# Substitutions in a minibinder against UPF0246 protein DXU93_07730

The starting design was a helical, 64-residue minibinder directed at the Bacteroidota UPF0246 protein DXU93_07730. All structures and binding effects described here were computed; none was measured.

Target sequence: MKILLSPAKSLDYDQNINTPFTSEAHFLKEADYLAKKLQKMSKKKLGQLMHISESLSDLNHDRYQNWEAPTTLNENSKPAATVFTGEVYKGLDVSTFSDKDFENAQKDLLLLSGLYGVLKPMDLMYPYRLEMGTKWNVTPKKKNLYDYWGNKIAKFINEETKDDEVIVNLASNEYYKAVDKKTLKARVITPVFKDLKGDKFKVIMMYAKHARGAMARDIIQNQYQNIEDLKGYNVDGYTYNEEMSSENEWFFVR

Starting design: MAERFKAMTIEELARFVLAEGRDSEASRVALKELRRRLEEEKGIEFPDSPDVLDDVYDFARELV

Co-folded model of the target and the binder:
């Protein structure tokens, strides 16, 4: 099965997690085009575009001024799965990955990105900030990043998926919207995580984000053979709830 | 100002904060109302933290 995850806004290039190999992003030319357009923007324009503080504007202006398409492992070019942080990536916790887990993740896991489109876990990544939902007229014909990416991400996913392979969508809607559903061939299952609070099941965002990463880790480390194995998922007390679930939206509750 | 935002739908609040940005006083008031409405109407909760309004802002992109 293939797994989709969102990126994180926060990056940590000092984690120093070793991987058995590295790779190049599939859409590196498309990323280079976007980065060079952002490179031409002032600190002020970047800050306005991304609705970020002055300090984050300075940081990201410096990032884009020094942009080099990442092709070689170095201080500023590291495997994507080892540099994303936040609750999803705490749940994924690649510090627990063996070399075999990384090899399996490279086949099974796809990380969505506003700048790179899609990354495999060991694709080299230069530090950036560009949210997929950013309101940006990229070109006269591409009025946002969803227009820019078009059906490219979905076509790539189709090429990477086997016949009968199912996609486990653990990405946020902001990022999943970039996967053109008319083009995508595979069946998609969307897990939803809820916690009982009082007498109602609620989505607690911090826990839901962590659970997305933890589910991705469990699928990779245990090499689930078919989608029905997902109904036996039980990490952190979450269990499949058939009554709440539909054909393609599967609820895991605790 | 809070009365203004209480009259808005969740989608209207999301569109407002995304257009306004995260740092204005109006946006902070709207983000607090959006957080409250997500909990009451959608059962979506954001635990308290120093960054909670940024998390709500980021979630607004899910709603539009």
């Amino acid at each position: 099965m293939k797994i989709l995850l969102s990126p994180a806004k926060s990056l940590d290039y000092d984690q120093n997690i070793n991987t058995p190999f590295t790779s190049e992003a599939h859409f590196l030319k498309e990323a280079d085009y976007l980065a060079k357009k952002l490179q031409k923007m002032s600190k002020k324009k970047l800050g306005q575009l991304m609705h970020i503080s002055e300090s984050l504007s300075d940081l990201n202006h410096d990032r884009y001024q020094n942009w080099e398409a990442p092709t070689t492992l170095n201080e500023n070019s590291k495997p994507a799965a080892t540099v994303f942080t936040g609750e999803v990536y705490k749940g994924l916790d690649v510090s627990t990955f063996s070399d075999k887990d990384f090899e399996n993740a490279q086949k099974d896991l796809l990380l969505l990105s506003g700048l790179y489109g899609v990354l495999k876990p060991m694709d080299l990544m230069y530090p950036y900030r560009l949210e997929m939902g950013t309101k940006w007229n990229v070109t006269p014909k591409k009025k946002n990043l969803y227009d820019y990416w078009g059906n490219k991400i979905a076509k790539f996913i189709n090429e990477e998926t086997k016949d009968d392979e199912v996609i486990v969508n653990l990405a946020s809607n902001e990022y999943y919207k970039a996967v053109d559903k008319k083009t995508l061939k595979a069946r998609v299952i969307t897990p939803v995580f809820k916690d009982l609070k009082g007498d109602k099941f609620k989505v607690i965002m911090m826990y839901a984000k962590h659970a997305r990463g933890a589910m991705a880790r469990d699928i990779i480390q245990n090499q689930y053979q078919n989608i029905e194995d997902l109904k036996g998922y039980n990490v952190d007390g979450y269990t499949y709830n058939e009554e709440m679930s539909s054909e393609n939206e599967w609820f895991f509750v605790r | 100002m809070a009365e203004r935002f209480k009259a808005m739908t969740i989608e209207e609040l999301a569109r407002f904060v995304l257009a306004e940005g995260r740092d204005s006083e109006a946006s902070r008031v709207a983000l607090k109302e959006l957080r409250r409405r997500l909990e009451e109407e959608k059962g979506i909760e954001f635990p308290d933290s120093p960054d909670v309004l940024d998390d709500v802002y980021d979630f607004a992109r899910e709603l539009v």

The binder loop from Gly43 to Pro47 lay along target residues Lys202 to Met206, pairing backbones with Val203 and Met205. The binder's fourth helix met target Lys9, Met205 and the regions around Glu131 and Glu174, while binder Arg22 reached target His51.

## Candidate 1: Ala19Val

Modeling suggested that Ala19Val loosened binding relative to the starting design, which remained the working design. Ala19, in the second helix, had only grazed target His51. The variant could not be placed reliably, so its contacts offered no explanation.

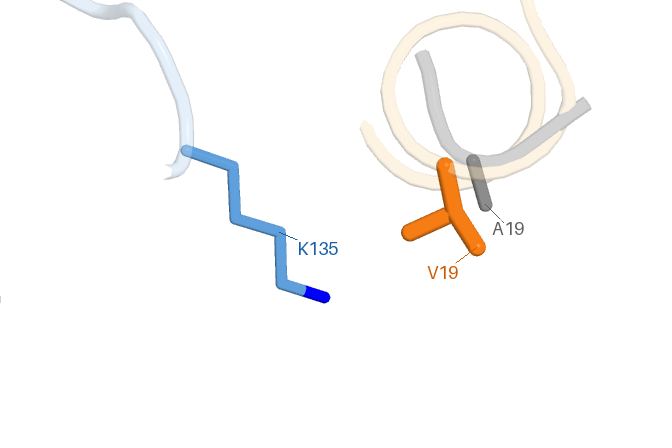
Ala19Val near target Lys135, with the old side chain in gray, the new one in orange and target residues in blue. Throughout, dashed lines are the polar contacts of just the one model drawn; the discussion ignores those that don't recur across predictions.

## Candidate 2: Asp58Glu

The Asp58Glu variant was predicted to bind about as well as the working design and was not kept. On the fourth helix, glutamate retained aspartate's packing and salt bridge with target Lys9 and added a bridge to target Lys209. Binder Arg61 also paired with target Glu131. However, Glu58 lay near that same acidic residue, and repulsion may have offset the gains.

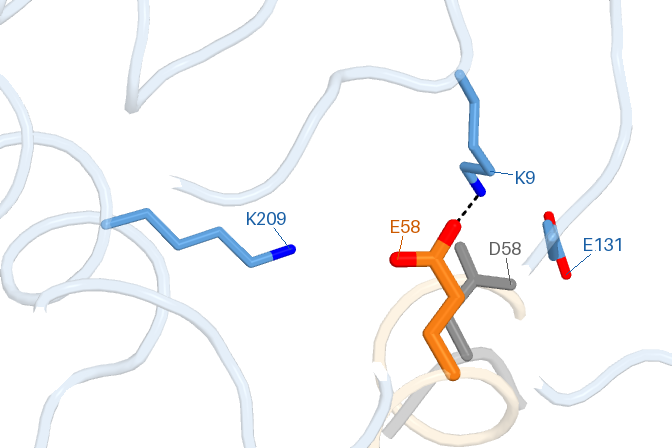
Asp58Glu with target Lys9, Glu131 and Lys209.

## Candidate 3: Glu62Thr

Once Glu62Thr was made, the predicted interaction was severely undermined. From the fourth helix, Glu62 had hydrogen-bonded to target Ser172 and the backbone of Asn173 and Glu174. No dependable pose emerged for the variant, but short, neutral threonine probably could not reproduce these bonds.

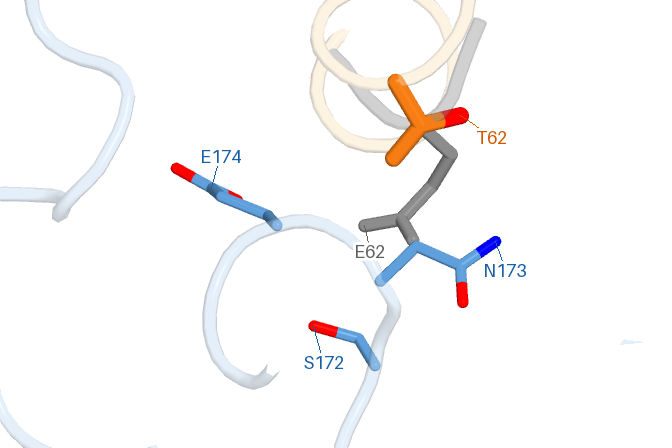
Glu62Thr with target Ser172, Asn173 and Glu174.

## Candidate 4: Glu45Thr

The calculations suggested that Glu45Thr loosened binding compared with the working design. Loop residue Glu45 had formed salt bridges with target Lys197 and Lys202 and backbone hydrogen bonds with Val203 and Met205. The variant's placement was uncertain, although removing the charge that complemented the lysines was a plausible cost.

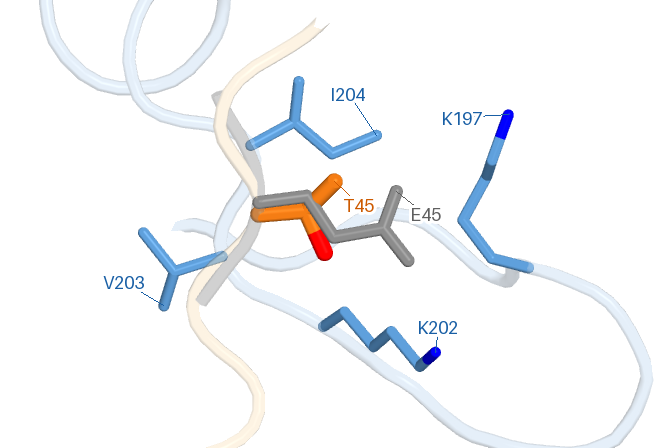
Glu45Thr with target Lys197, Lys202, Val203 and Ile204.

## Candidate 5: Arg61His

The Arg61His variant was expected to bind about as well as the working design, which stayed unchanged. Arg61, on the fourth helix, had rested against target Glu131, Gly133 and Glu174, forming a salt bridge with the last. Histidine kept only the Glu174 packing and added a hydrogen bond from its backbone to target Asn173. New salt bridges, from binder Arg22 to target Glu131 and binder Asp54 to target Lys9, may have balanced the losses.

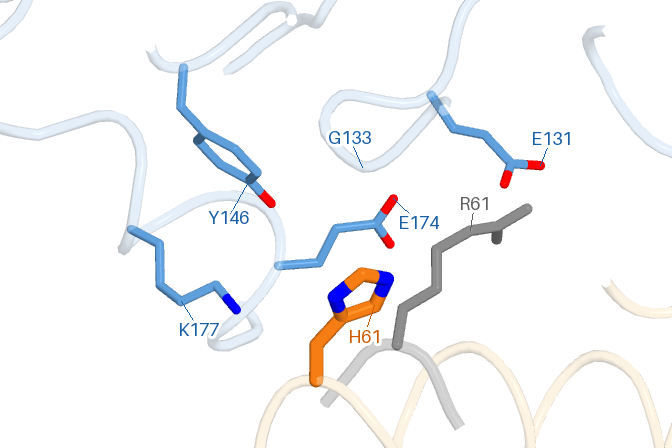
Arg61His with target Glu131, Gly133, Tyr146, Glu174 and Lys177.

## Candidate 6: Pro47Leu

With Pro47Leu, the predicted interaction was strengthened, and this candidate became the working design. The loop proline had packed against target Ile204 and Met206; leucine kept both and also reached Tyr207. Fuller coverage of this hydrophobic patch probably outweighed the loss of binder Glu45's packing against target Lys202 and Ile204.

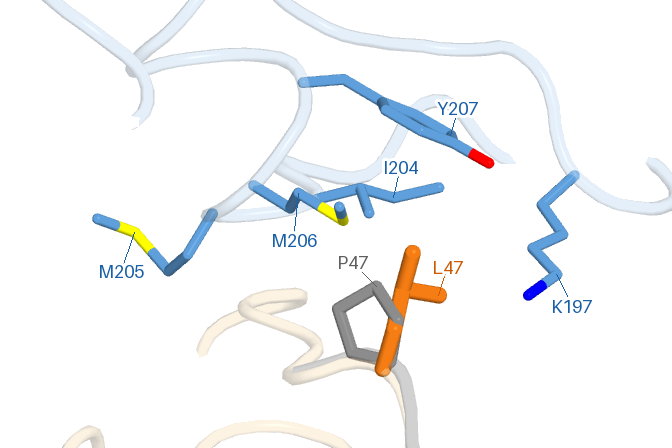
Pro47Leu with target Ile204, Met205, Met206 and Tyr207.

## Candidate 7: Leu18Arg

The modeled complex suggested that Leu18Arg loosened binding versus the working design. Leu18, in the second helix, had made only marginal contact with target His51. Arginine lay against target Lys135, a probably unfavorable meeting of positive charges. Binder Glu39 also lost its salt bridge to target Lys202, and binder Val64 its hydrogen bond to target Lys177.

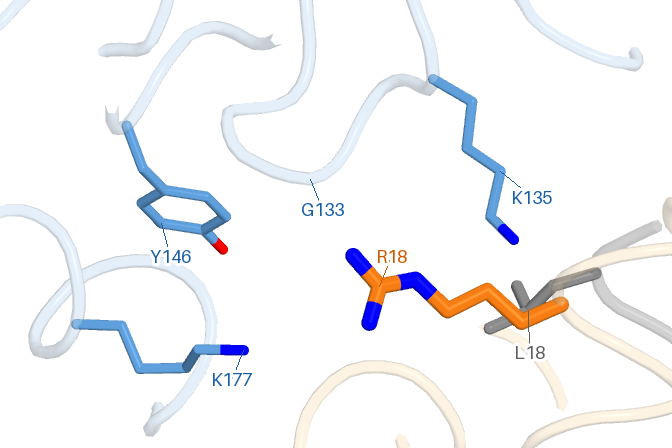
Leu18Arg with target Gly133, Lys135, Tyr146 and Lys177.

## Candidate 8: Phe59Leu

The Phe59Leu variant was predicted to bind far less avidly than the working design. The aromatic ring had extended from the fourth helix onto target Met205, whereas leucine made no consistent target contact. Aromatic rings pack well against methionine, and the smaller side chain apparently fell short. New salt bridges elsewhere did not compensate.

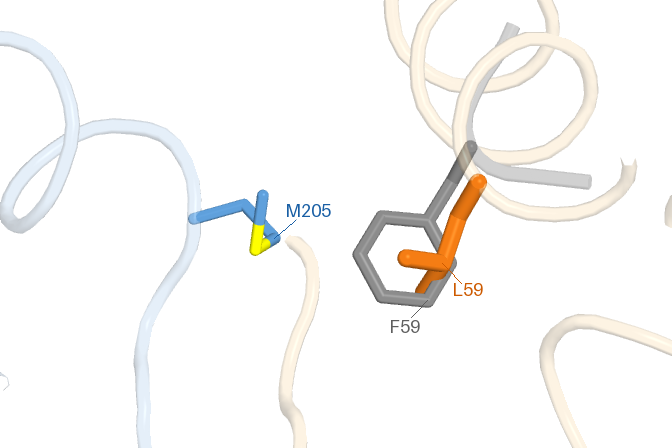
Phe59Leu with target Met205.

## Candidate 9: Ile44Ala

Once Ile44Ala was introduced, the computed interaction was greatly weakened. Ile44 had packed against target Met205 from the binder loop. The variant had no reliable pose, but truncation to a methyl group presumably removed much of that hydrophobic contact.

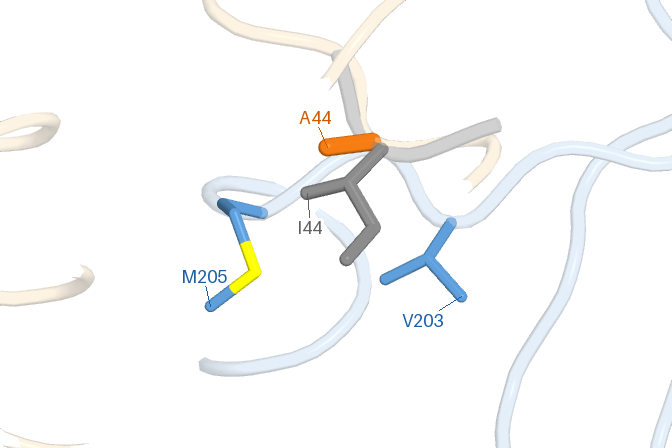
Ile44Ala, laid onto the earlier design's pose, with target Val203 and Met205.

## Candidate 10: Arg22Phe

The model indicated that Arg22Phe loosened binding sharply relative to the working design. Despite lying near the like-charged target Arg129, loop residue Arg22 had hydrogen-bonded to the backbone of target His51. Phenylalanine, whose side chain cannot donate such a bond, merely brushed His51, suggesting that the polar contact mattered more than relief from repulsion.

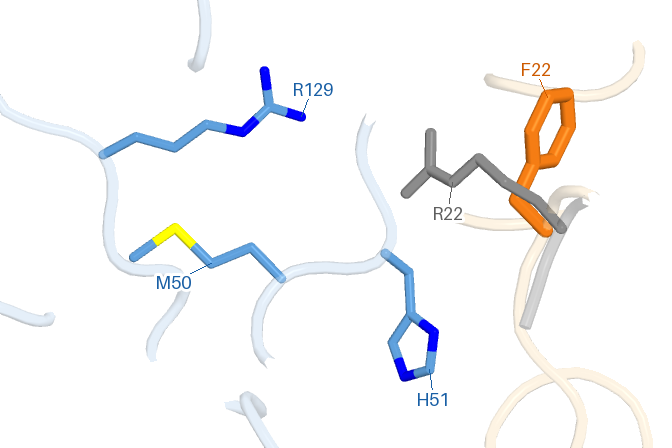
Arg22Phe with target Met50, His51 and Arg129.

## Candidate 11: Gly43Tyr

The Gly43Tyr variant was expected to bind much less avidly than the working design. Tyrosine preserved glycine's backbone bond with target Val203, packed against Lys200 and Lys202, and hydrogen-bonded to Lys200. Elsewhere, binder Glu39 lost its salt bridge to target Lys202, binder Tyr57 its packing with target His51, and binder Glu62 its hydrogen bond to target Ser172. Replacing the flexible glycine may have strained the loop or shifted the binder.

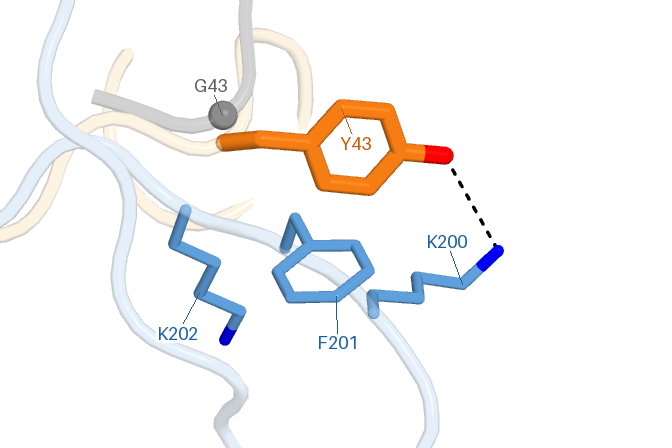
Gly43Tyr with target Lys200, Phe201 and Lys202.

## Candidate 12: Arg61His

When Arg61His was made in the working design that now carried Leu47, the predicted interaction was severely undermined. Histidine again gave up the salt bridge to target Glu174 and the packing against Glu131 and Gly133. Binder Asp55 gained a bridge to target Lys209, but the gains of candidate 5 did not recur, and binder Glu39 and Tyr57 lost contacts. The cost of histidine thus appeared to depend on the surrounding interface.

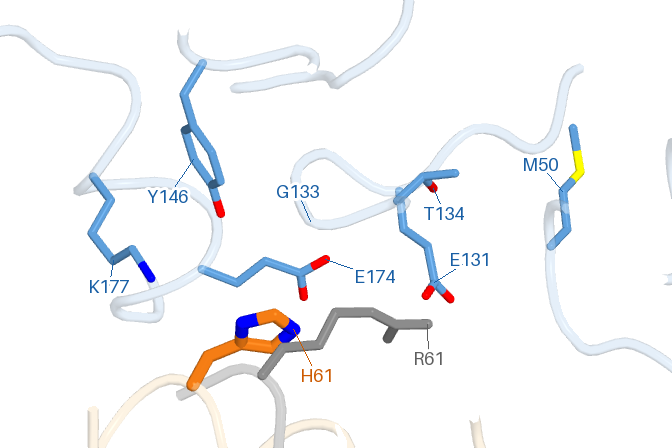
Arg61His with target residues including Glu131, Gly133 and Glu174.

## Candidate 13: Asp23Tyr

The modeled complex suggested that Asp23Tyr tightened binding, and the substitution joined Leu47 in the working design. Loop residue Asp23 had made no persistent target contact. The larger tyrosine packed against target Ile52 and Ser53 and hydrogen-bonded to the Ser53 backbone, probably helping by extending the interface without displacing existing contacts.

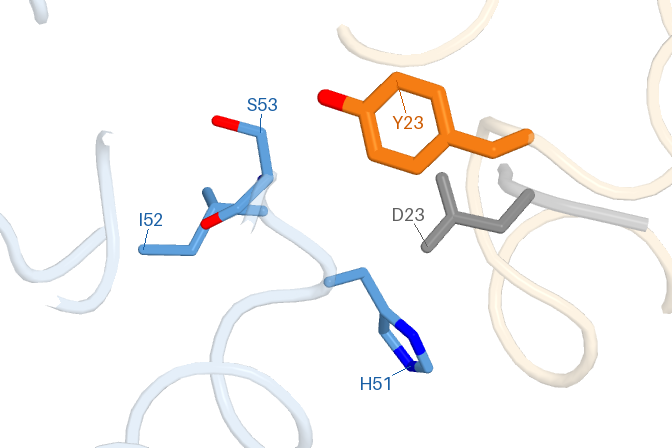
Asp23Tyr with target His51, Ile52 and Ser53.

## Candidate 14: Leu18Thr

The Leu18Thr variant was predicted to bind far less avidly than the working design, in which the Leu18 backbone now hydrogen-bonded to target His51. Threonine bonded to target Lys135 instead. Since arginine had also fared worse here, leucine may have helped position the second helix beside His51.

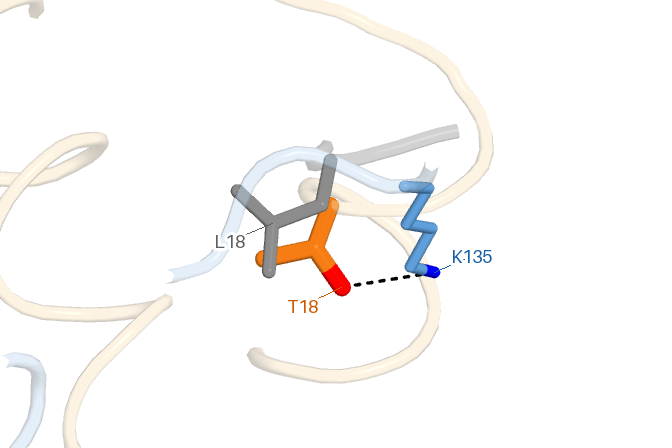
Leu18Thr with target Lys135.

## Candidate 15: Glu45Arg

Once Glu45Arg was made, the predicted interaction was weaker than that of the working design. Arginine kept the backbone bonds with target Val203 and Met205 and packed against Ile204, but lost the salt bridges to Lys197 and Lys202. Together with the threonine result, this pointed to a preference for negative charge.

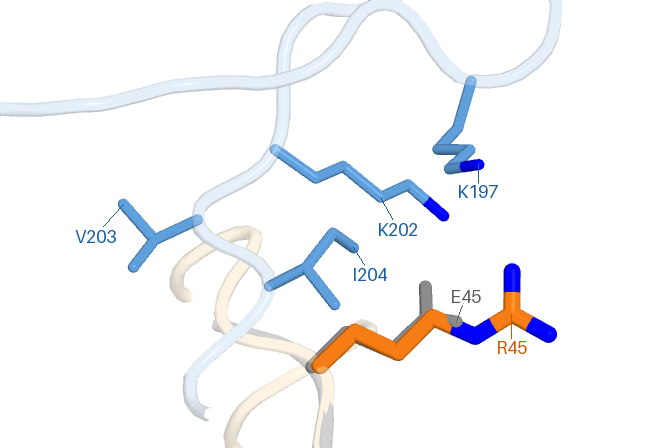
Glu45Arg with target Lys197, Lys202, Val203 and Ile204.

## The resulting design

The best design overall was Pro47Leu + Asp23Tyr, which was predicted to bind far better than the starting design.

Final sequence: MAERFKAMTIEELARFVLAEGRYSEASRVALKELRRRLEEEKGIEFLDSPDVLDDVYDFARELV

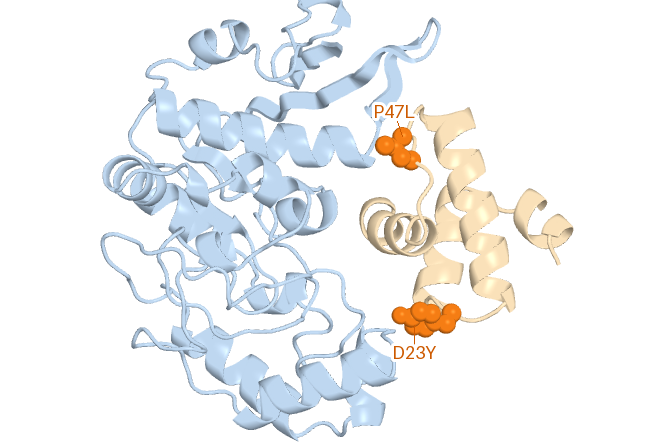
The whole final complex, with the target in pale blue, the binder in pale orange and the Pro47Leu + Asp23Tyr side chains as orange spheres.

## What the predictions favored

The predictions favored a binder loop paired with the backbone of target Val203 and Met205, with glycine at binder position 43 and glutamate at 45 facing target Lys197 and Lys202. Large hydrophobic side chains suited the adjoining surface: binder Ile44 and Phe59 against target Met205, and binder Leu47 across target Ile204, Met206 and Tyr207.

On the fourth helix, they favored Glu62 for hydrogen bonding to target Ser172 through Glu174, and either acidic residue at 58 opposite target Lys9. Arginine was the safer choice at 61, as histidine was tolerated in only one background. The target loop from His51 to Ser53 was best served by binder Leu18, the hydrogen-bond donor Arg22 and the aromatic Tyr23.

The predictions argued against shrinking the side chains on target Met205, removing the carboxylates at binder positions 45 and 62, enlarging binder Ala19 or Gly43, and placing polar residues at 18 or phenylalanine at 22. Added local contacts were no guarantee of better predicted binding when established ones were lost elsewhere.